Side-chain substitutions in a minibinder against the protease PfpI

A tryptophan set in a strand of the bacterial protease PfpI marked the site addressed by this 66-residue minibinder. The site also included adjacent valines in a helix, loops bearing aromatic and polar side chains, and several aspartates. The binder met this surface with two helices joined by a loop.

Target sequence: MAHPLTGKRVAALVTDGFEQVELTGPRQALEHAGARVDIVSARPGKVTGWNHTTPADTFGVEHTFDAIRMEDYDALLLPGGVVNADTIRTDEMAQELVRDAARTDKTIAVICHGGWLLISADLVRGKRMTSWPSLADDLKNAGADWVDEQLVIDGQLISSRKPDDIPAFGKALVAALGG

Starting binder sequence: SRLKTVRELKAERMAAFRAYFRSMRRRLKIGGPSNVALRRELHEGYYALEQDYNDRIEAAERREAQ

The two are predicted to dock like this:
Amino acid sequence: MAHPLTGKRVAALVTDGFEQVELTGPRQALEHAGARVDIVSARPGKVTGWNHTTPADTFGVEHTFDAIRMEDYDALLLPGGVVNADTIRTDEMAQELVRDAARTDKTIAVICHGGWLLISADLVRGKRMTSWPSLADDLKNAGADWVDEQLVIDGQLISSRKPDDIPAFGKALVAALGG
Amino acid sequence: SRLKTVRELKAERMAAFRAYFRSMRRRLKIGGPSNVALRRELHEGYYALEQDYNDRIEAAERREAQ
């Protein structure tokens, strides 16, 4: 099937400072398969992606966190970027979106520092997952079964560690949605 | 003073990260969300702090393995 994800919608939850390739890489895989990826953030306007410690491109915000409902989406994409991840984890609306995704059994794809949001939403207890290595203690203390692997799938939760893992991460996300 | 254990250094690293992020949130609130120079400083500072603790923990791991 040329576009197996036609009609699938993914919300990428980001704020300024997100690791750009952790959005654009999975987005490219999803869009090649026919899915739609919306960039969702705290405020309308634009968000800036980063390459590690260097600003990269700006991206238009399609919706704010408070303007979407998970019933309209099939998956969440949670990129890292240390400033982004620390900022977004304190956003109550972003926390509610990940809780809603968990409750309604939507795919949650998280990479790098993105797991901080899941910790703040209290969604990692009992989950097998990975992350940027320095989050290992945070995740273990929050009750996760953390492992150092490029890709971990535990039911609805897909996790990876860093940009090198993006090909496996994107492929897994496409597969989870039926691709 | 006494050499710290791996466990003590990991606990200290966690506390240091928490303090770093509290300061970062305060500074971003004051400096504004569009301050690229501040964001670069904060990204670089995080990775420097991470590397410092990772090096100290690796040294402690070697001591404890002997």
């Amino acid at each position: 099937m040329a576009h197996p994800l036609t009609g699938k919608r993914v919300a990428a939850l980001v704020t300024d400072g997100f690791e750009q390739v952790e959005l654009t890489g999975p987005r490219q895989a999803l869009e090649h398969a026919g899915a739609r990826v919306d960039i969702v953030s705290a405020r309308p306007g634009k968000v800036t992606g980063w390459n590690h410690t260097t600003p990269a491109d700006t991206f238009g915000v399609e919706h704010t966190f408070d303007a979407i409902r998970m019933e309209d989406y099939d998956a969440l994409l949670l990129p890292g970027g240390v400033v982004n991840a620390d900022t977004i984890r304190t956003d109550e609306m972003a926390q509610e979106l990940v809780r809603d995704a968990a409750r309604t059994d939507k795919t949650i794809a998280v990479i790098c520092h993105g797991g901080w949001l899941l910790i703040s939403a209290d969604l990692v207890r009992g989950k097998r997952m990975t992350s940027w290595p320095s989050l290992a203690d945070d995740l273990k203390n929050a009750g996760a079964d953390w492992v150092d692997e490029q890709l971990v799938i535990d039911g609805q939760l897909i996790s990876s560690r860093k940009p090198d893992d993006i090909p496996a991460f994107g492929k897994a996300l496409v597969a989870a949605l039926g691709g | 003073s006494r050499l710290k254990t791996v466990r003590e250094l990991k606990a200290e690293r966690m506390a240091a990260f928490r303090a770093y992020f509290r300061s970062m949130r305060r500074r971003l609130k004051i400096g504004g969300p569009s301050n690229v120079a501040l964001r670069r400083e904060l990204h670089e500072g995080y990775y420097a702090l991470e590397q410092d603790y990772n090096d100290r923990i690796e040294a402690a791991e070697r001591r404890e393995a002997q």

All structures and binding outcomes described here came from computation, and none was measured in an experiment. Each mutant carried one substitution in the binder and was compared with the reference, meaning the best design up to that point.

1. F21→L made the binder far less likely to bind, by the model. In the first helix of the starting design, F21 lay against target V82, D86 and W116, whereas the mutant could not be placed reliably on the target. Leucine is hydrophobic but lacks the broad, flat face of phenylalanine, and it probably covered this patch less well.

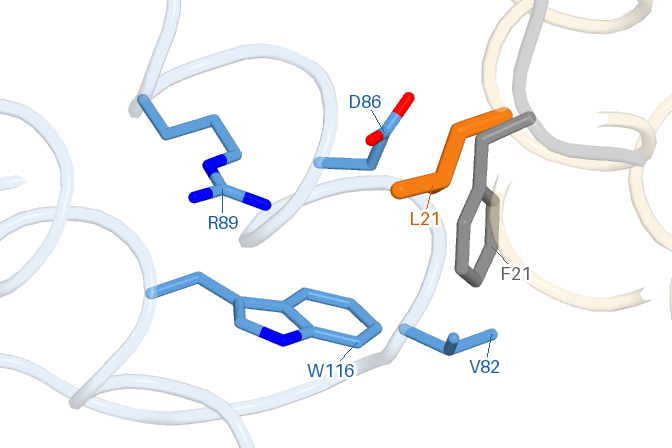
Binder F21→L overlaid on the reference pose, with the old side chain in gray, the new one in orange and target V82, D86, R89 and W116 in blue. Each close-up shows one of several predicted models, with close polar atoms joined by dashes; the text counts only contacts that most of the models share.

2. With V36→Y, the modelled interface deteriorated sharply. V36, early in the second helix, had rested against target P55, and no dependable bound arrangement emerged for the tyrosine mutant. A small branched side chain can sit closely against a proline ring, so the much larger phenol may have lacked room.

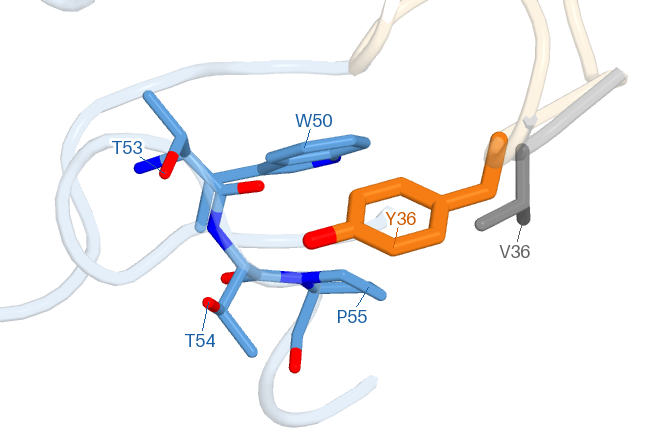
Binder V36→Y overlaid on the reference pose beside target W50, T53, T54 and P55.

3. R13→A was expected to reduce affinity greatly. From the first helix, R13 had formed a salt bridge with target D137, and without it the binder's position became uncertain. Alanine has neither the charge nor the reach to pair with that carboxylate, which suggested that the bridge helped to locate the helix.

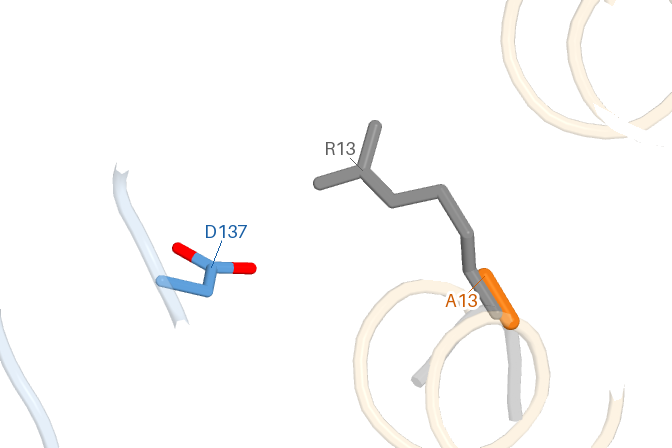
Binder R13→A overlaid on the reference pose beside target D137.

4. R40→Q improved the modelled interface. At this second-helix position, both arginine and glutamine lay against target W50, so the contacts did not explain the gain. A shorter, neutral side chain may simply have been easier to accommodate beside the indole ring. This mutant became the reference, and Q40 was carried forward.

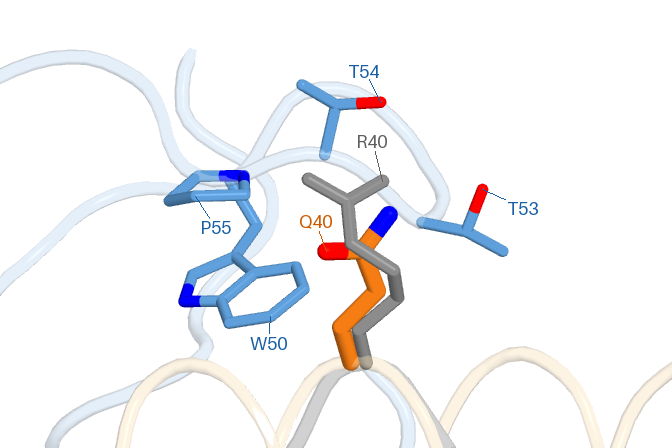
Binder R40→Q with target W50, T53, T54 and P55.

5. By the model, the F21→V mutant was much less likely to bind. It had no trustworthy placement, whereas the reference set its phenylalanine against target V82, D86 and W116. Valine is shorter than leucine and less suited to a helix, and the two results together implied that hydrophobic character alone was insufficient here.

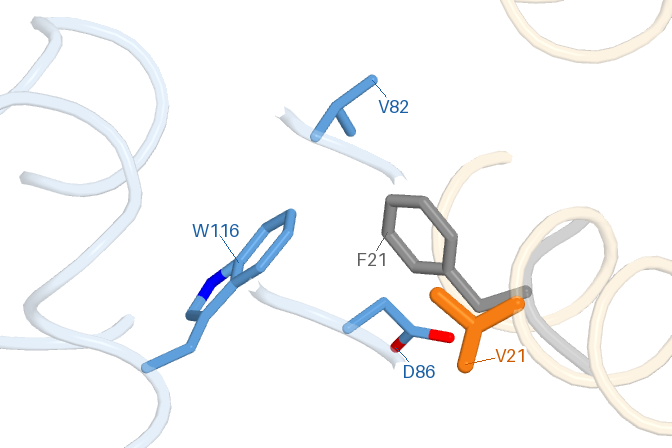
Binder F21→V overlaid on the reference pose beside target V82, D86 and W116.

6. Y46→H was expected to reduce affinity substantially. Y46, in the second helix, had pressed against target V82 and H113 and formed a hydrogen bond with the latter. The mutant's binding mode was unresolved. Histidine can also form hydrogen bonds, but its shorter reach probably could not reproduce the combined work of the tyrosine ring and hydroxyl.

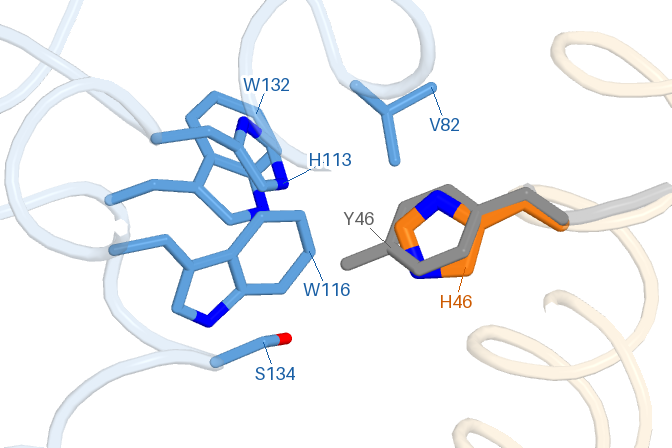
Binder Y46→H overlaid on the reference pose beside target V82, H113, W116, W132 and S134.

7. Y47→N caused a large deterioration in the modelled interface. This neighbouring tyrosine had covered H52 and T53 in a target loop, and the asparagine mutant yielded no credible complex. The small polar amide presumably offered too little surface to replace the ring.

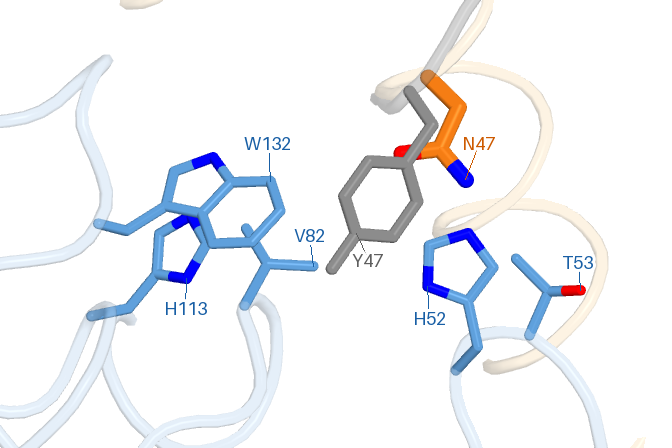
Binder Y47→N overlaid on the reference pose beside target H52, T53, V82, H113 and W132.

8. R13→F left the binder far less likely to bind, by the model. Phenylalanine could not supply the salt bridge to target D137, and the mutant's orientation was poorly defined. Since a large neutral residue had fared badly, as had a small one, the arginine's charge seemed more important than its bulk.

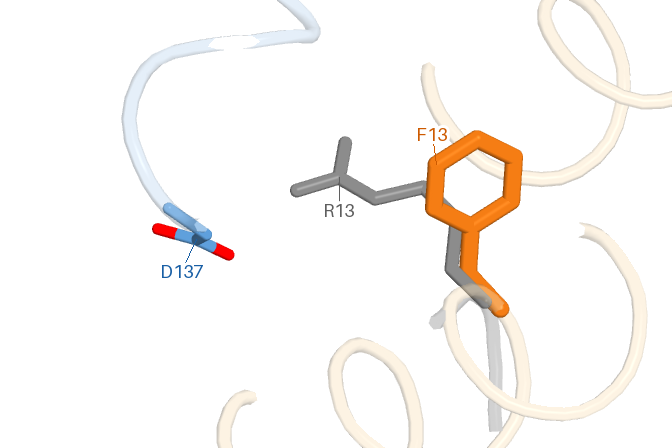
Binder R13→F overlaid on the reference pose beside target D137.

9. R39→I was expected to enhance affinity greatly. In the second helix, arginine had contacted target W50, while isoleucine engaged both W50 and V83. Elsewhere, binder S34 gained a hydrogen bond to target D16, binder V36 reached target W50, and binder H43 met target G17, although binder F21 lost its contact with target V82. A compact hydrocarbon side chain probably suited the space between tryptophan and valine better than a long charged one, and may have let the helix settle more closely. This mutant, carrying I39 and Q40, became the reference.

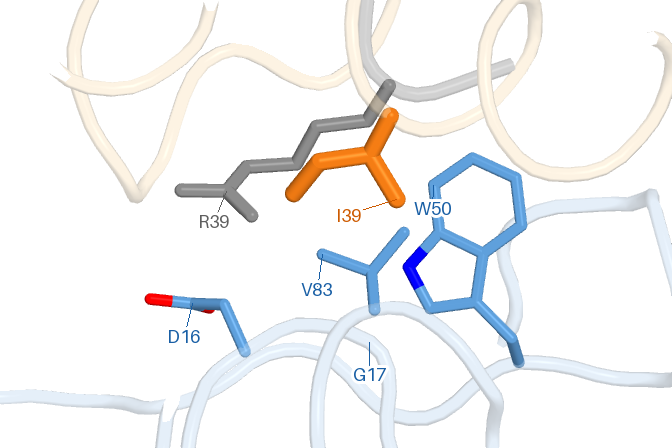
Binder R39→I with target D16, G17, W50 and V83.

10. When F21→L was repeated in the new reference, the modelled interface again deteriorated severely. F21 now lay against target D86 and W116, and the leucine version could not be positioned with any certainty. The gains in the second helix had apparently not relieved the need for this ring in the first.

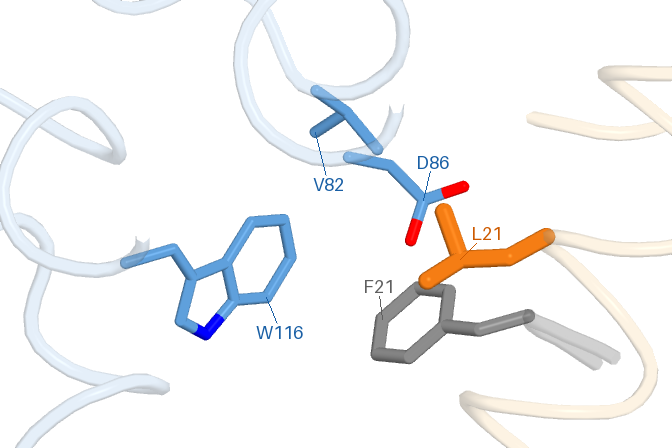
Binder F21→L with target V82, D86 and W116.

11. E44→K left the expected affinity essentially unchanged. Glutamate and lysine each leaned on target T53 from the second helix. Tolerance of a charge reversal suggested that the contact relied on the hydrocarbon stem common to both side chains. The reference retained E44.

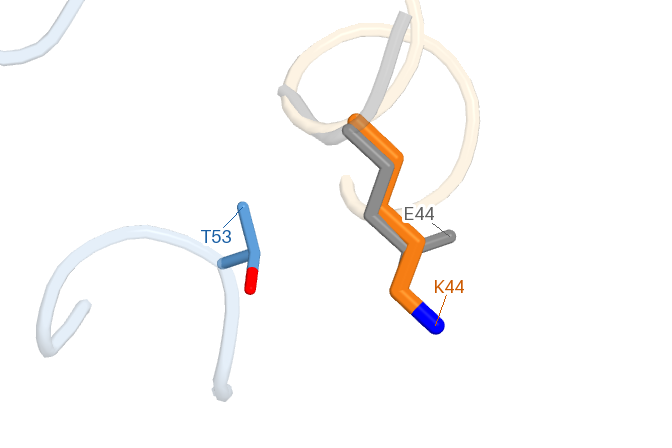
Binder E44→K with target T53.

12. The A19→V mutant was far less likely to bind, by the model. A19, in the first helix, had made no persistent contact with the target, yet the mutant lacked a reliable bound position. The contacts offered no explanation. Valine favors helices less than alanine does, so an effect on the binder's own structure was possible.

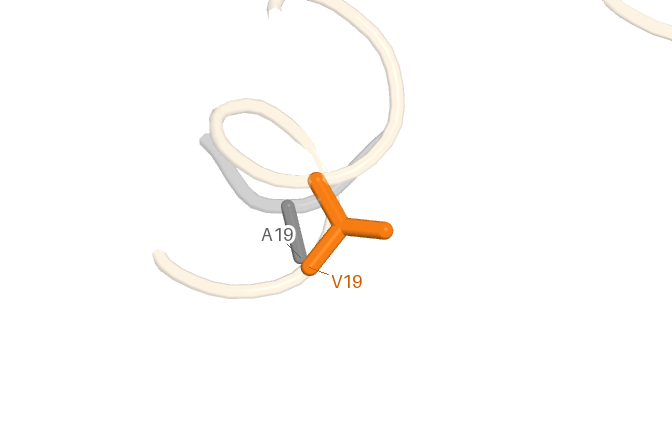
Binder A19→V overlaid on the reference pose, with no target residue near enough to be drawn.

13. L28→I was expected to reduce affinity. Both residues only grazed target V83 and T87 from the first helix, leaving no change in contacts to account for the loss. Isoleucine branches closer to the backbone than leucine and might have disturbed the local helix geometry. L28 was kept.

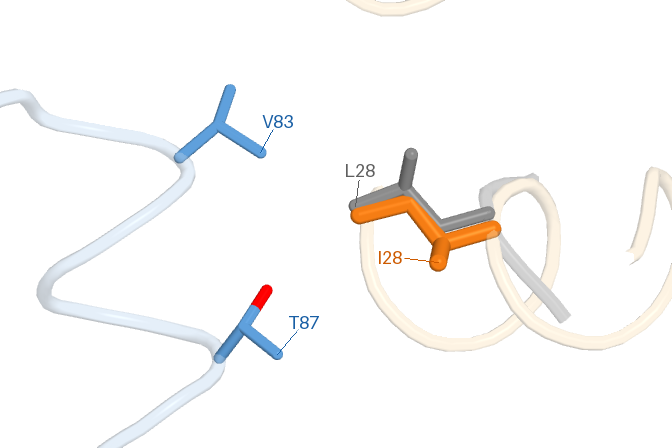
Binder L28→I with target V83 and T87.

14. With S34→R, the binder was about as likely to bind as before, by the model. In the binder's loop, serine had formed a hydrogen bond with target D16. Arginine lay against D16, made a salt bridge with it and hydrogen-bonded to the backbone of target P44 and K46, but also approached the positive charge of target R43. Repulsion and the cost of ordering a flexible side chain may have offset the added contacts. S34 stayed in the reference.

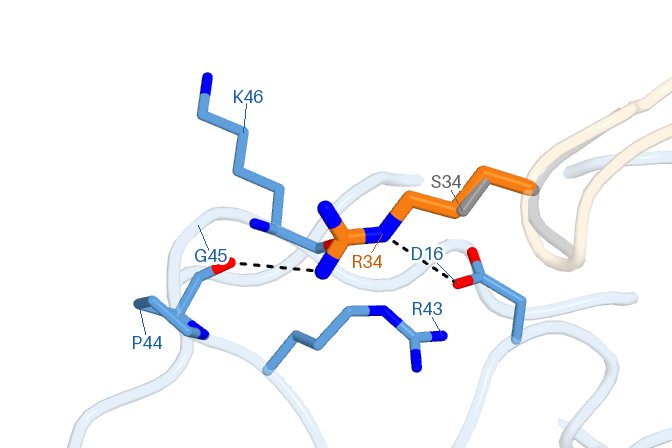
Binder S34→R with target D16, R43, P44, G45 and K46.

15. The modelled interface deteriorated with H43→Y. From the second helix, H43 had nestled among target G17, W50, T53, V82 and V83, with a hydrogen bond to the V83 backbone. Tyrosine kept these neighbours, added target G81 and hydrogen-bonded to the backbone of G17, V82 and V83. However, binder Y46 lost its packing against target H113 while gaining a hydrogen bond to target S134, and binder Y47 parted from target V82. The longer ring seemed to win its contacts at the expense of the nearby tyrosines, and it was not adopted.

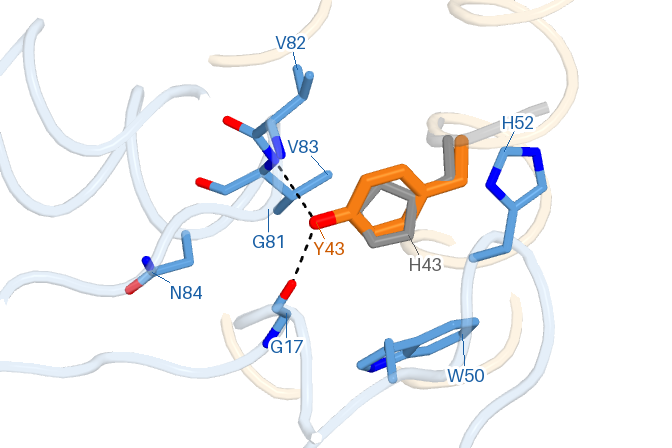
Binder H43→Y with target G17, W50, H52, G81, V82, V83 and N84.

16. H43→W was expected to reduce affinity drastically. Histidine had fitted between target G17, W50, T53, V82 and V83, but tryptophan gave no convincing arrangement of the complex. The decline from histidine through tyrosine to tryptophan was consistent with a recess of limited size.

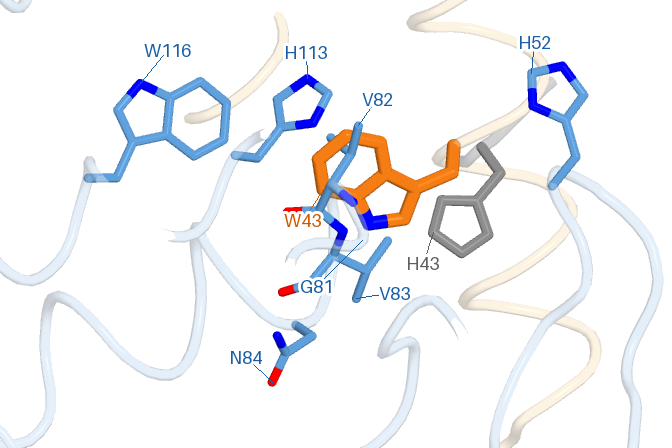
Binder H43→W overlaid on the reference pose beside target H52, G81, V82, V83, N84, H113 and W116.

17. Y47→H made binding much less likely, by the model. In this reference Y47 touched target V82 as well as H52 and T53, while the mutant's placement remained in doubt. Together with the asparagine result, this suggested that the position needed a larger, more hydrophobic surface than either replacement offered.

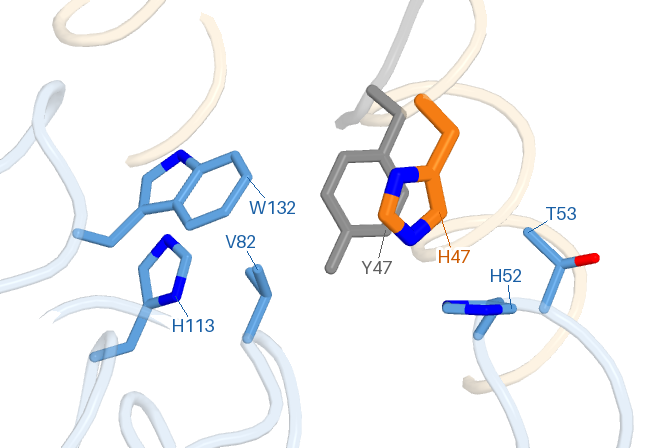
Binder Y47→H with target H52, T53, V82, H113 and W132.

The best design overall was mutant 9, which combined R39→I with R40→Q. By the model it was far more likely to bind than the starting design, and its interface was predicted with confidence.

Final binder sequence: SRLKTVRELKAERMAAFRAYFRSMRRRLKIGGPSNVALIQELHEGYYALEQDYNDRIEAAERREAQ

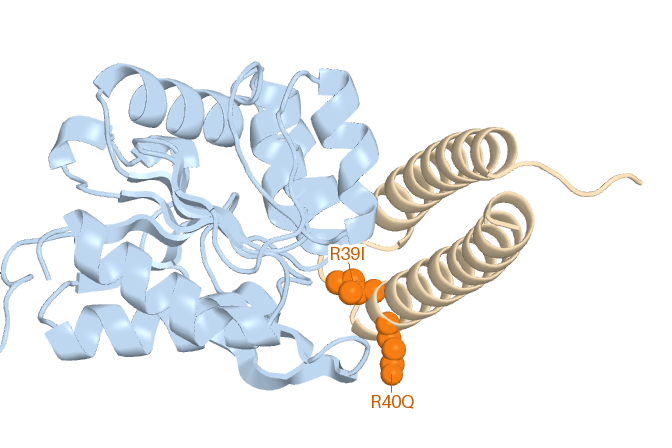
The whole final complex, with the target in pale blue, the binder in pale orange and the substituted side chains I39 and Q40 as orange spheres.

Against PfpI, the predictions favored uncharged side chains over arginine beside target W50. Binder position 39 benefited most, with a compact hydrophobic residue spanning target W50 and V83. Position 40 suited glutamine, which in the final model also hydrogen-bonded to the backbone of target T53.

The predictions also favored closely matched rings on the binder: F21 against target D86 and W116, Y46 against target V82 and H113, Y47 over target H52, T53 and V82, and the smaller H43 in the recess by target G17 and V83. A small hydrophobic residue was preferred at binder position 36, and a positive charge at position 13 opposite target D137. Binder M24, R25 and E50 also contacted the target but were not varied, while positions 34 and 44 tolerated the substitutions tried without benefit. The changes to avoid, by the model, were shrinking the side chains at binder positions 21, 46 and 47, enlarging those at 36 and 43, removing the charge at 13, and placing β-branched residues at 19 and 28 in the first helix.